# Substitutions in a minibinder against a bacterial flavin reductase like domain-containing protein

Target sequence: MRSLRDAFGQFATGVAVVTTATPDGDRAGVTVNSFTSVSLDPPLVLWCLSRRAPSAPVFLEAGRFAVNVLAAGQDHLSRRFAAPSPDKFAGVETRPLPGGLPALAGALASFACRTVTAHDGGDHIIFVGEVEHFHRSEGDPLVFHSGGYGMFSALPENPGIPPTPAAPVAPGSQRTPGTPRTSGSPRVPRAVRAPGRAGHREESGSTVFADRSHRPDQIRSRS

Starting binder: GLEELYDRGYDLVETTDLTEEETVDKLFDIYDEMVANGDVFSLDDLNEFLYDSIEAWYKKQAR

Modelled complex:
């Protein structure tokens, strides 16, 4: 299995902390890199948890979870939630999501989810959740590759011009709507598709996702 | 490799008298050193190494 582990490690990923709270008020959190989107309509995500993880019964009982996608400056949170401790949340700034779910302050994105199902995945449990609420901030992602933490670096647009060194990522910073957009590649107009955003909710605290991506809860504006 | 990682973790647990928090910190030091020297691990390997080593630490405390 050593060779298989090495091969899996070639697939670079982001890093997420998945959190939950039980009705009894107990909280759990675990660092994973198995998060992926599944569907925009309905809005589904998945992540995998080792059956050996002590938090597995907590995630199964809670019936809900939050995915906190870590920013480049949050490798300390990745380490904190990867290791056992009496209280992983001690000293950690959290914000409440619907259902009492603890979101980690400064995360690049957070997804509050209802557990739809938990599938057998061999030595892991595959959790599928339906996204009920999400928040997104600007920033660079924390990356994991072959056992080490790293940062994202975009490919140069002009190979003859050296890339500008990346600015330090402020831990916990969030960017507000209205950040000026660059005119990156306006020469390819976005195709105007018939659908607006489907299933969009204008709940307080919800952030409208404004990229070209298709999302069931966010893909159509009824406006 | 993974066998060496576990051997070093158990050696740390058996040969030192550290608190749980100090032990976790030293386990990360071992991991980071091995990655810096070219070993490749998954994030699951790191999680399991930390939990298995701390379980050994708890068993030592009970002796």
């Amino acid at each position: 299995m050593r060779s298989l582990r090495d091969a899996f490690g070639q697939f670079a990923t982001g890093v997420a902390v998945v959190t939950t709270a039980t009705p009894d008020g107990d909280r759990a959190g675990v660092t994973v890199n198995s998060f992926t989107s599944v569907s925009l309509d309905p809005p589904l995500v998945l992540w995998c948890l080792s059956r050996r993880a002590p938090s597995a019964p907590v995630f199964l009982e809670a019936g809900r979870f939050a995915v906190n996608v870590l920013a480049a400056g949050q490798d300390h949170l990745s380490r904190r939630f990867a290791a056992p401790s009496p209280d992983k949340f001690a000293g950690v700034e959290t914000r409440p999501l619907p259902g009492g779910l603890p979101a980690l302050a400064g995360a690049l994105a957070s997804f509050a989810c209802r557990t739809v199902t938990a599938h057998d995945g061999g030595d892991h449990i595959i959790f599928v959740g339906e996204v009920e609420h999400f928040h997104r901030s600007e920033g660079d992602p924390l990356v994991f590759h072959s056992g080490g933490y790293g940062m994202f670096s975009a490919l140069p647009e002009n190979p003859g011009i050296p890339p500008t060194p990346a600015a330090p990522v402020a831990p916990g910073s969030q960017r507000t709507p209205g950040t000026p957009r660059t005119s990156g590649s306006p020469r390819v107009p976005r195709a105007v598709r018939a659908p607006g955003r489907a299933g969009h909710r204008e709940e307080s605290g919800s952030t409208v996702f404004a990229d070209r991506s298709h999302r069931p809860d966010q893909i159509r504006s009824r406006s | 490799g993974l066998e060496e990682l576990y051997d070093r973790g158990y050696d740390l647990v058996e040969t030192t008298d550290l608190t749980e928090e100090e032990t976790v910190d030293k386990l990360f030091d071992i991991y980071d050193e091995m990655v810096a020297n070219g070993d490749v691990f998954s994030l699951d390997d790191l999680n399991e190494f930390l939990y298995d080593s701390i379980e050994a630490w708890y068993k030592k405390q009970a002796r």

All structures, and all gains, losses and ties in binding, were computed rather than measured.

## V to T at position 40

The binder's loop residue V40 rested against target D6 and S146. Predicted affinity for the threonine mutant stayed about the same, so valine was retained. T40 kept the S146 contact and hydrogen-bonded to D6, but the pose shifted, and the new bond may only have repaid the cost of taking a hydroxyl out of water.

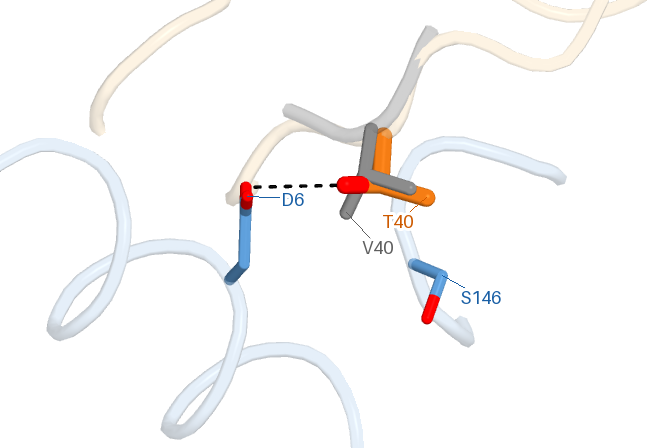
V to T at position 40, with the old side chain gray, the new one orange, and target D6 and S146 blue. Each close-up shows one of several predicted models, with close polar atoms joined by dashes; the text goes by what most predictions agree on, which may be fewer bonds.

## E to I at position 20 and V to L at position 40

E20, in binder helix 2, grazed target P84, S85 and P86, while V40 lay against target D6 and S146. With both substitutions, affinity was expected to decrease, and neither was kept. I20 remained peripheral, and L40 only brushed target D6, Q10 and S146. The pose shifted, adding contacts elsewhere but separating binder N47 from target A82. Leucine may have fitted the loop poorly, though its effect was not isolated.

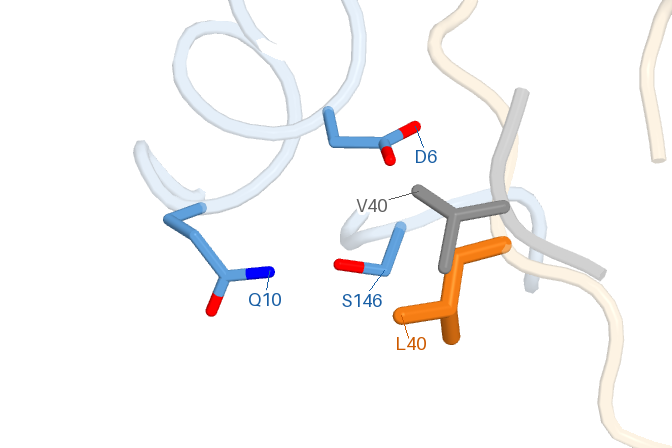
V to L at position 40, near target D6, Q10 and S146.

## L to M at position 46 and Y to W at position 51

In binder helix 3, L46 scarcely reached target Y149, while Y51 lay against target P54 and P84 and hydrogen-bonded to K88. There was reason to expect stronger binding from this pair, and the mutant became the best design so far.

In a shifted pose, W51 spread across target S50, R52, A53, P54 and P84 and hydrogen-bonded to the A82 backbone. Binder V24 also met target A83, while M46 stayed marginal. The broad indole ring was the likelier contributor, although neither substitution was tested alone.

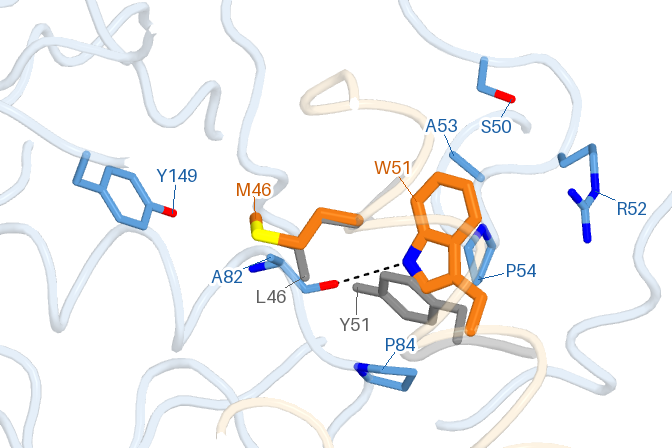
Y to W at position 51 and L to M at position 46, with the old binder laid onto the new pose, near target R52, P54, A82, P84 and Y149.

## D to Q at position 44 and M to I at position 46

In binder helix 3, D44 hydrogen-bonded to target H124, and M46 skimmed target A82 and Y149. Once both were replaced, the modelled interaction was severely undermined, and the mutant was dropped. Q44 bonded to target N33 instead, and I46 grazed target F144. Binder Y31, V35 and F41 each lost a contact with target G147, suggesting that the disturbance spread beyond the substituted sites.

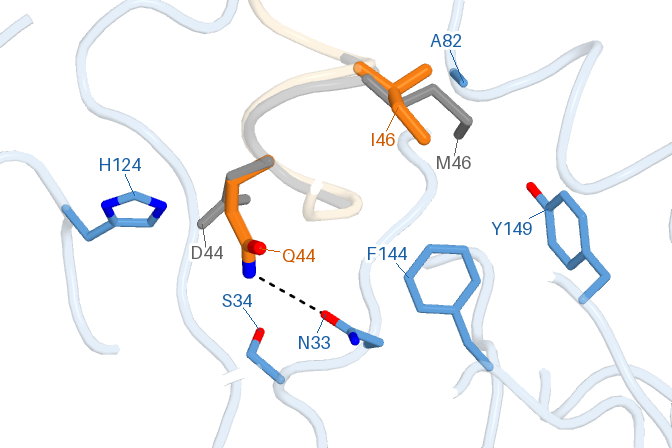
D to Q at position 44 and M to I at position 46, near target N33, H124, F144 and Y149.

## E to Y at position 48

E48, in binder helix 3, hydrogen-bonded to target S50 and formed a salt bridge with R52. Versus the best design so far, the tyrosine mutant was predicted to bind about equally well, so E48 stayed. Y48 kept the hydrogen bond and leaned on both target residues, perhaps offsetting the lost charge pair.

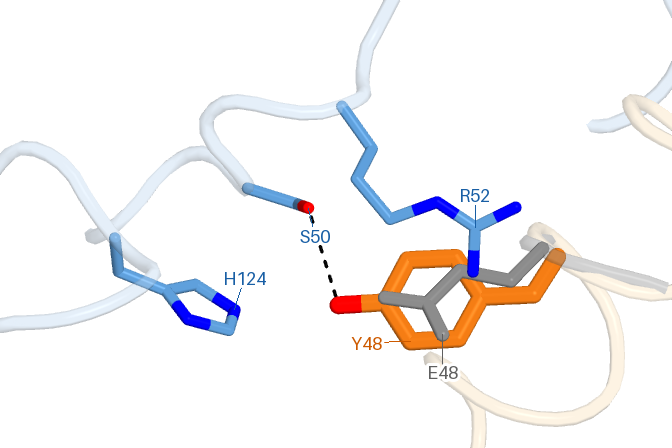
E to Y at position 48, near target S50, R52 and H124.

## S to L at position 42

The binder's loop residue S42 made only glancing contact with target F144. Predicted affinity for the leucine mutant went up, and the substitution was carried forward. L42 settled against target R5 and F8, probably burying nonpolar surface that serine was too small to cover.

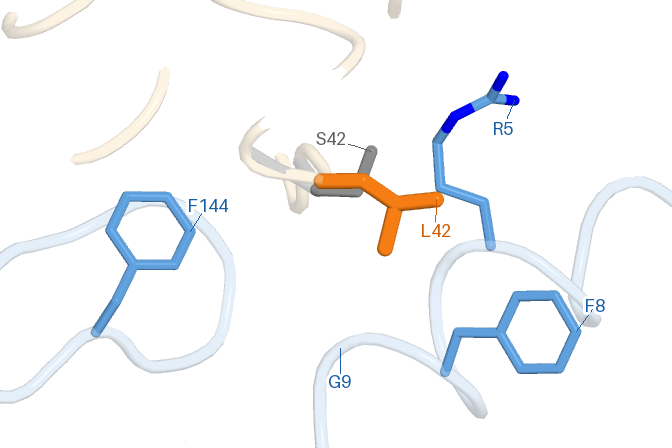
S to L at position 42, near target R5, F8 and F144.

## W to F at position 51 and D to F at position 52

Binder W51 spanned the target loops around P54 and P84, and its neighbour D52 formed a salt bridge with target R52. With phenylalanine at both positions, affinity was expected to fall, and the pair was discarded. The pose shifted, F51 retained only target P54, and F52 lay against R52 without pairing its charge. Either loss could have mattered.

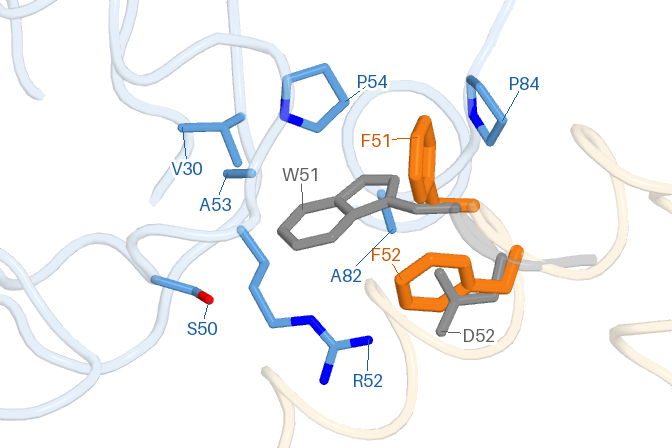
W to F at position 51 and D to F at position 52, near target R52, P54, A82 and P84.

## L to Y at position 2

L2, in binder helix 1, just reached target R5. The calculations suggested that tyrosine made binding neither stronger nor weaker, and leucine remained. Y2 lay more fully against R5, but covering an arginine already engaged by binder L42 and D45 apparently added little.

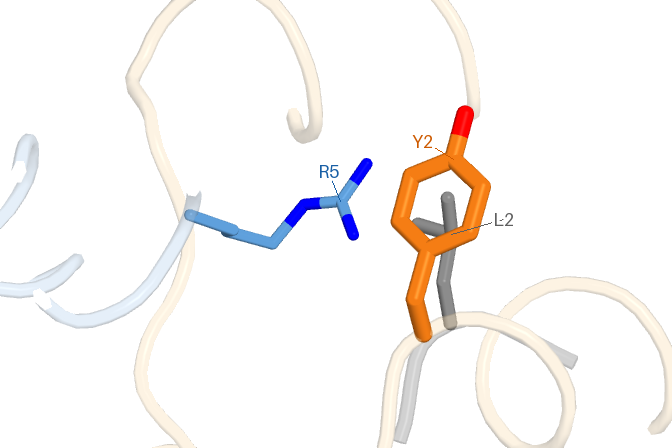
L to Y at position 2, beside target R5.

## F to M at position 28 and D to N at position 52

F28, in binder helix 2, covered target R79 and A83, while binder D52 paired with target R52. Once these substitutions were made, the computed interaction weakened, so neither was adopted. M28 kept R79 but lost A83, and N52 offered a hydrogen bond in place of the salt bridge. Both mutants lacking D52 thus fared worse, which hinted that its charge mattered, but each carried another substitution.

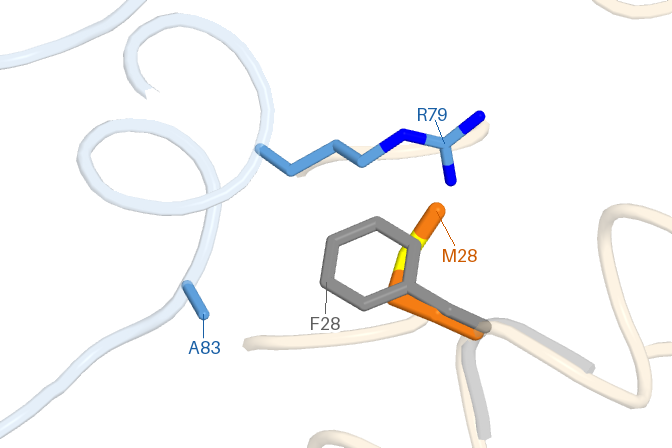
F to M at position 28, near target R79 and A83.

## D to R at position 45

D45, in binder helix 3, sat against target R5 and formed a salt bridge with it. Versus the best design so far, the arginine mutant was predicted to bind far worse and was rejected. R45 still touched R5, but attraction between opposite charges had presumably become repulsion.

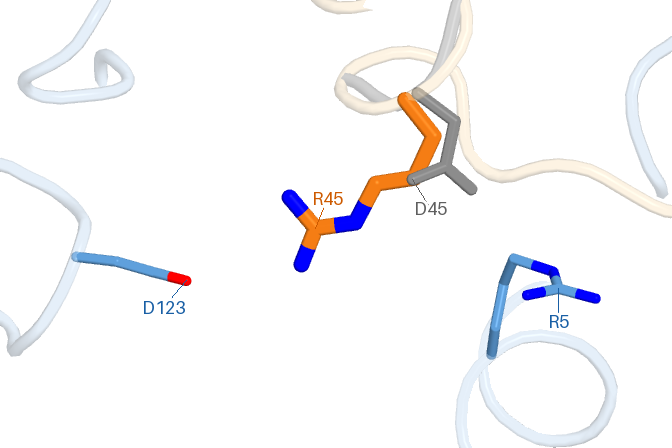
D to R at position 45, near target R5 and D123.

## V to I at position 24

V24, in binder helix 2, rested on target A83. Predicted affinity for the isoleucine mutant was essentially unchanged, and valine stayed. I24 met the same alanine, so its extra carbon seemed to find nothing useful to cover.

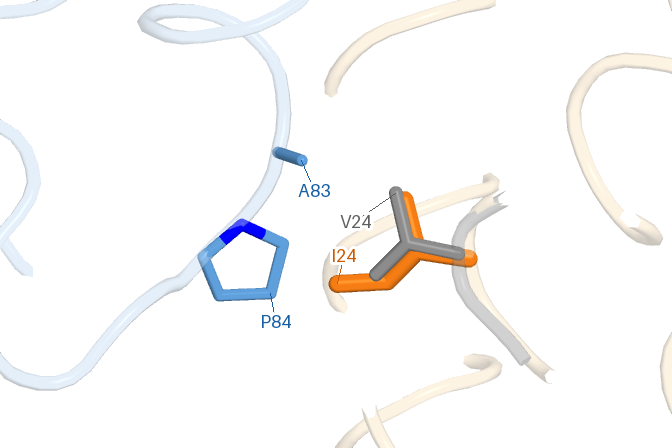
V to I at position 24, near target A83 and P84.

## F to T at position 41 and D to F at position 44

The binder's loop residue F41 shared a backbone hydrogen bond with target G147, and binder D44 bonded to target H124. With these substitutions, affinity was expected to decrease, and both were set aside.

T41 kept the backbone bond, touched target S146 and bonded to the R5 backbone, while F44 met H124 without a hydrogen bond. Binder L2 gained contact with target R5, but binder V40 lost target D6 and S146. Both mutants replacing D44 gave up the H124 bond, a plausible though unisolated cause of their decline.

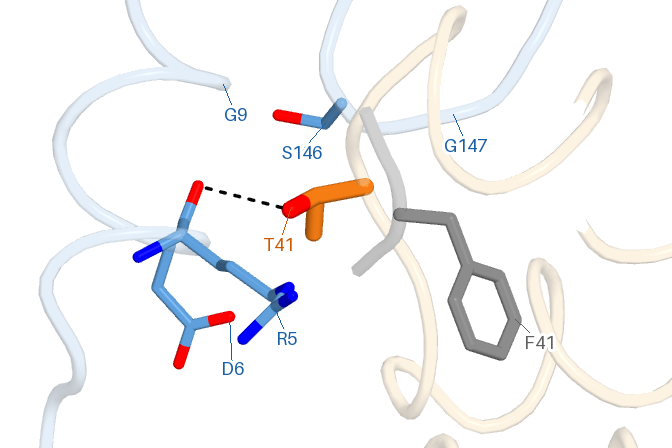
F to T at position 41, near target R5, S146 and G147.

## L to S at position 42 and Y to R at position 58

Binder L42 lay against target R5 and F8, while Y58, in helix 3, grazed target P86. There was reason to expect about the same binding from this pair, and it was not kept. S42 only brushed target R5 and F144, R58 skimmed target P84 and S85, and binder E48 lost its bond to target S50. Given leucine's earlier benefit, R58 may have compensated, but the contacts did not explain the tie.

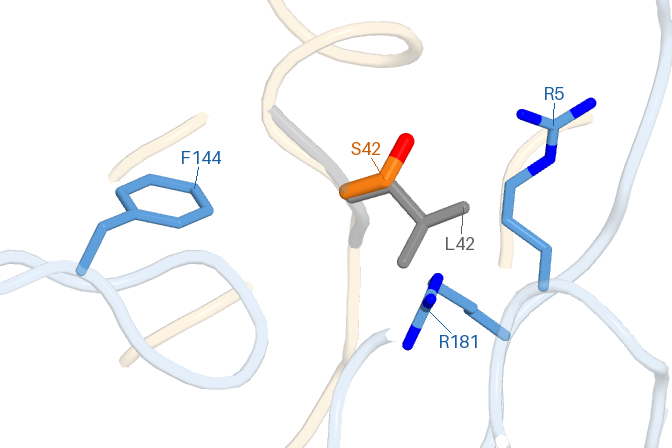
L to S at position 42, with the old binder laid onto the new pose, near target R5 and F144.

## L to N at position 50

L50, in binder helix 3, nestled against target A82 and A83. Once asparagine replaced it, the predicted interaction was greatly weakened, and leucine was retained. The mutant could not be placed reliably on the target, so its contacts were unknown. A polar amide probably suited this nonpolar patch poorly.

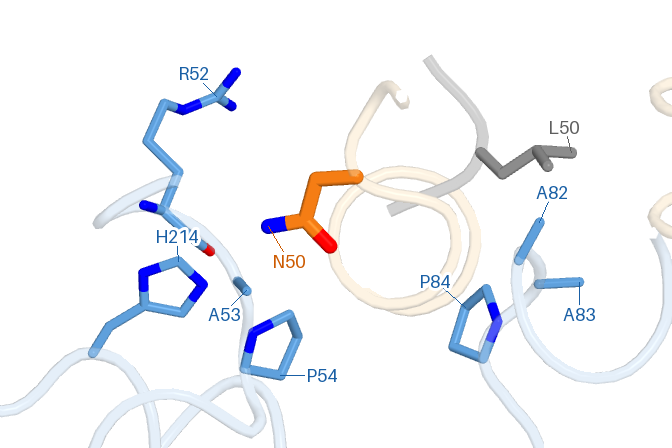
L to N at position 50, with the mutant laid onto the earlier design's pose, near target A82 and A83.

## V to T at position 40 and N to Q at position 47

Binder V40 touched target D6 and S146, while N47, in helix 3, bonded to the target's T31 backbone and touched A82. Versus the best design so far, this mutant was predicted to bind better, and both substitutions were kept.

T40 again bonded to D6, and the longer Q47 preserved asparagine's contacts while also resting against T31. Binder E48 and W51 lost their hydrogen bonds to target S50 and A82, respectively. Threonine alone had been neutral in the starting design, which pointed to glutamine or the combination, although the background had since changed.

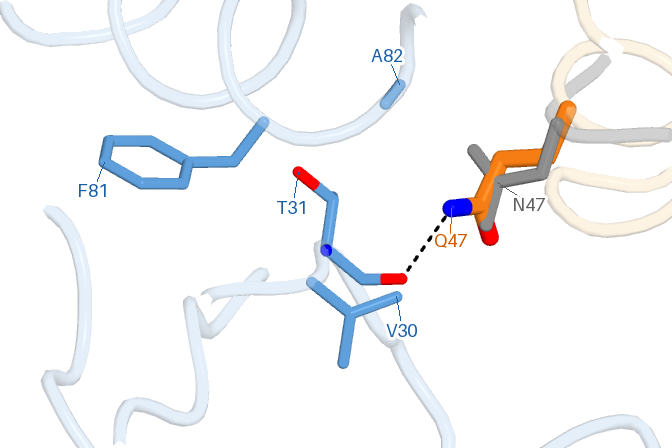
N to Q at position 47, near target V30, T31, F81 and A82.

## The best design and what the target favored

The best design overall carried T40, L42, M46, Q47 and W51, and was predicted to bind far better than the start, with a confidently modelled interface.

Final binder: GLEELYDRGYDLVETTDLTEEETVDKLFDIYDEMVANGDTFLLDDMQEFLWDSIEAWYKKQAR

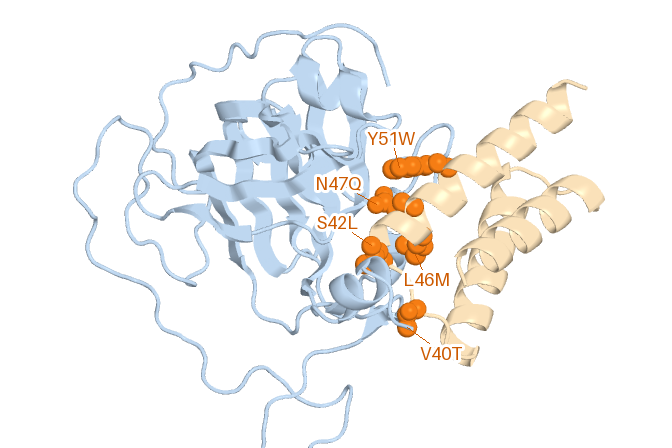
The whole final complex, with the target pale blue, the binder pale orange and the side chains that differ from the start as orange spheres.

The predictions favored a binder whose helix 3 carried much of the interface. The clearest requirements were an acid at position 45 facing target R5 and a nonpolar side chain at 50 against target A82 and A83. Paired substitutions gave less direct support to tryptophan at 51 between the target loops, glutamine at 47 against target T31, and aspartates at 44 and 52 facing target H124 and R52.

In the binder's loop, the favored arrangement placed leucine at 42 against target R5 and F8, accepted threonine at 40, and preserved the backbone bond from 41 to target G147. Helix 2 supplied F28 and D32 against target R79. Extra bulk at binder positions 2, 24 and 48 brought no predicted gain. The changes to avoid were a positive charge at 45, a polar amide at 50 and, more tentatively, a smaller ring at 51 or loss of the acids at 44 and 52.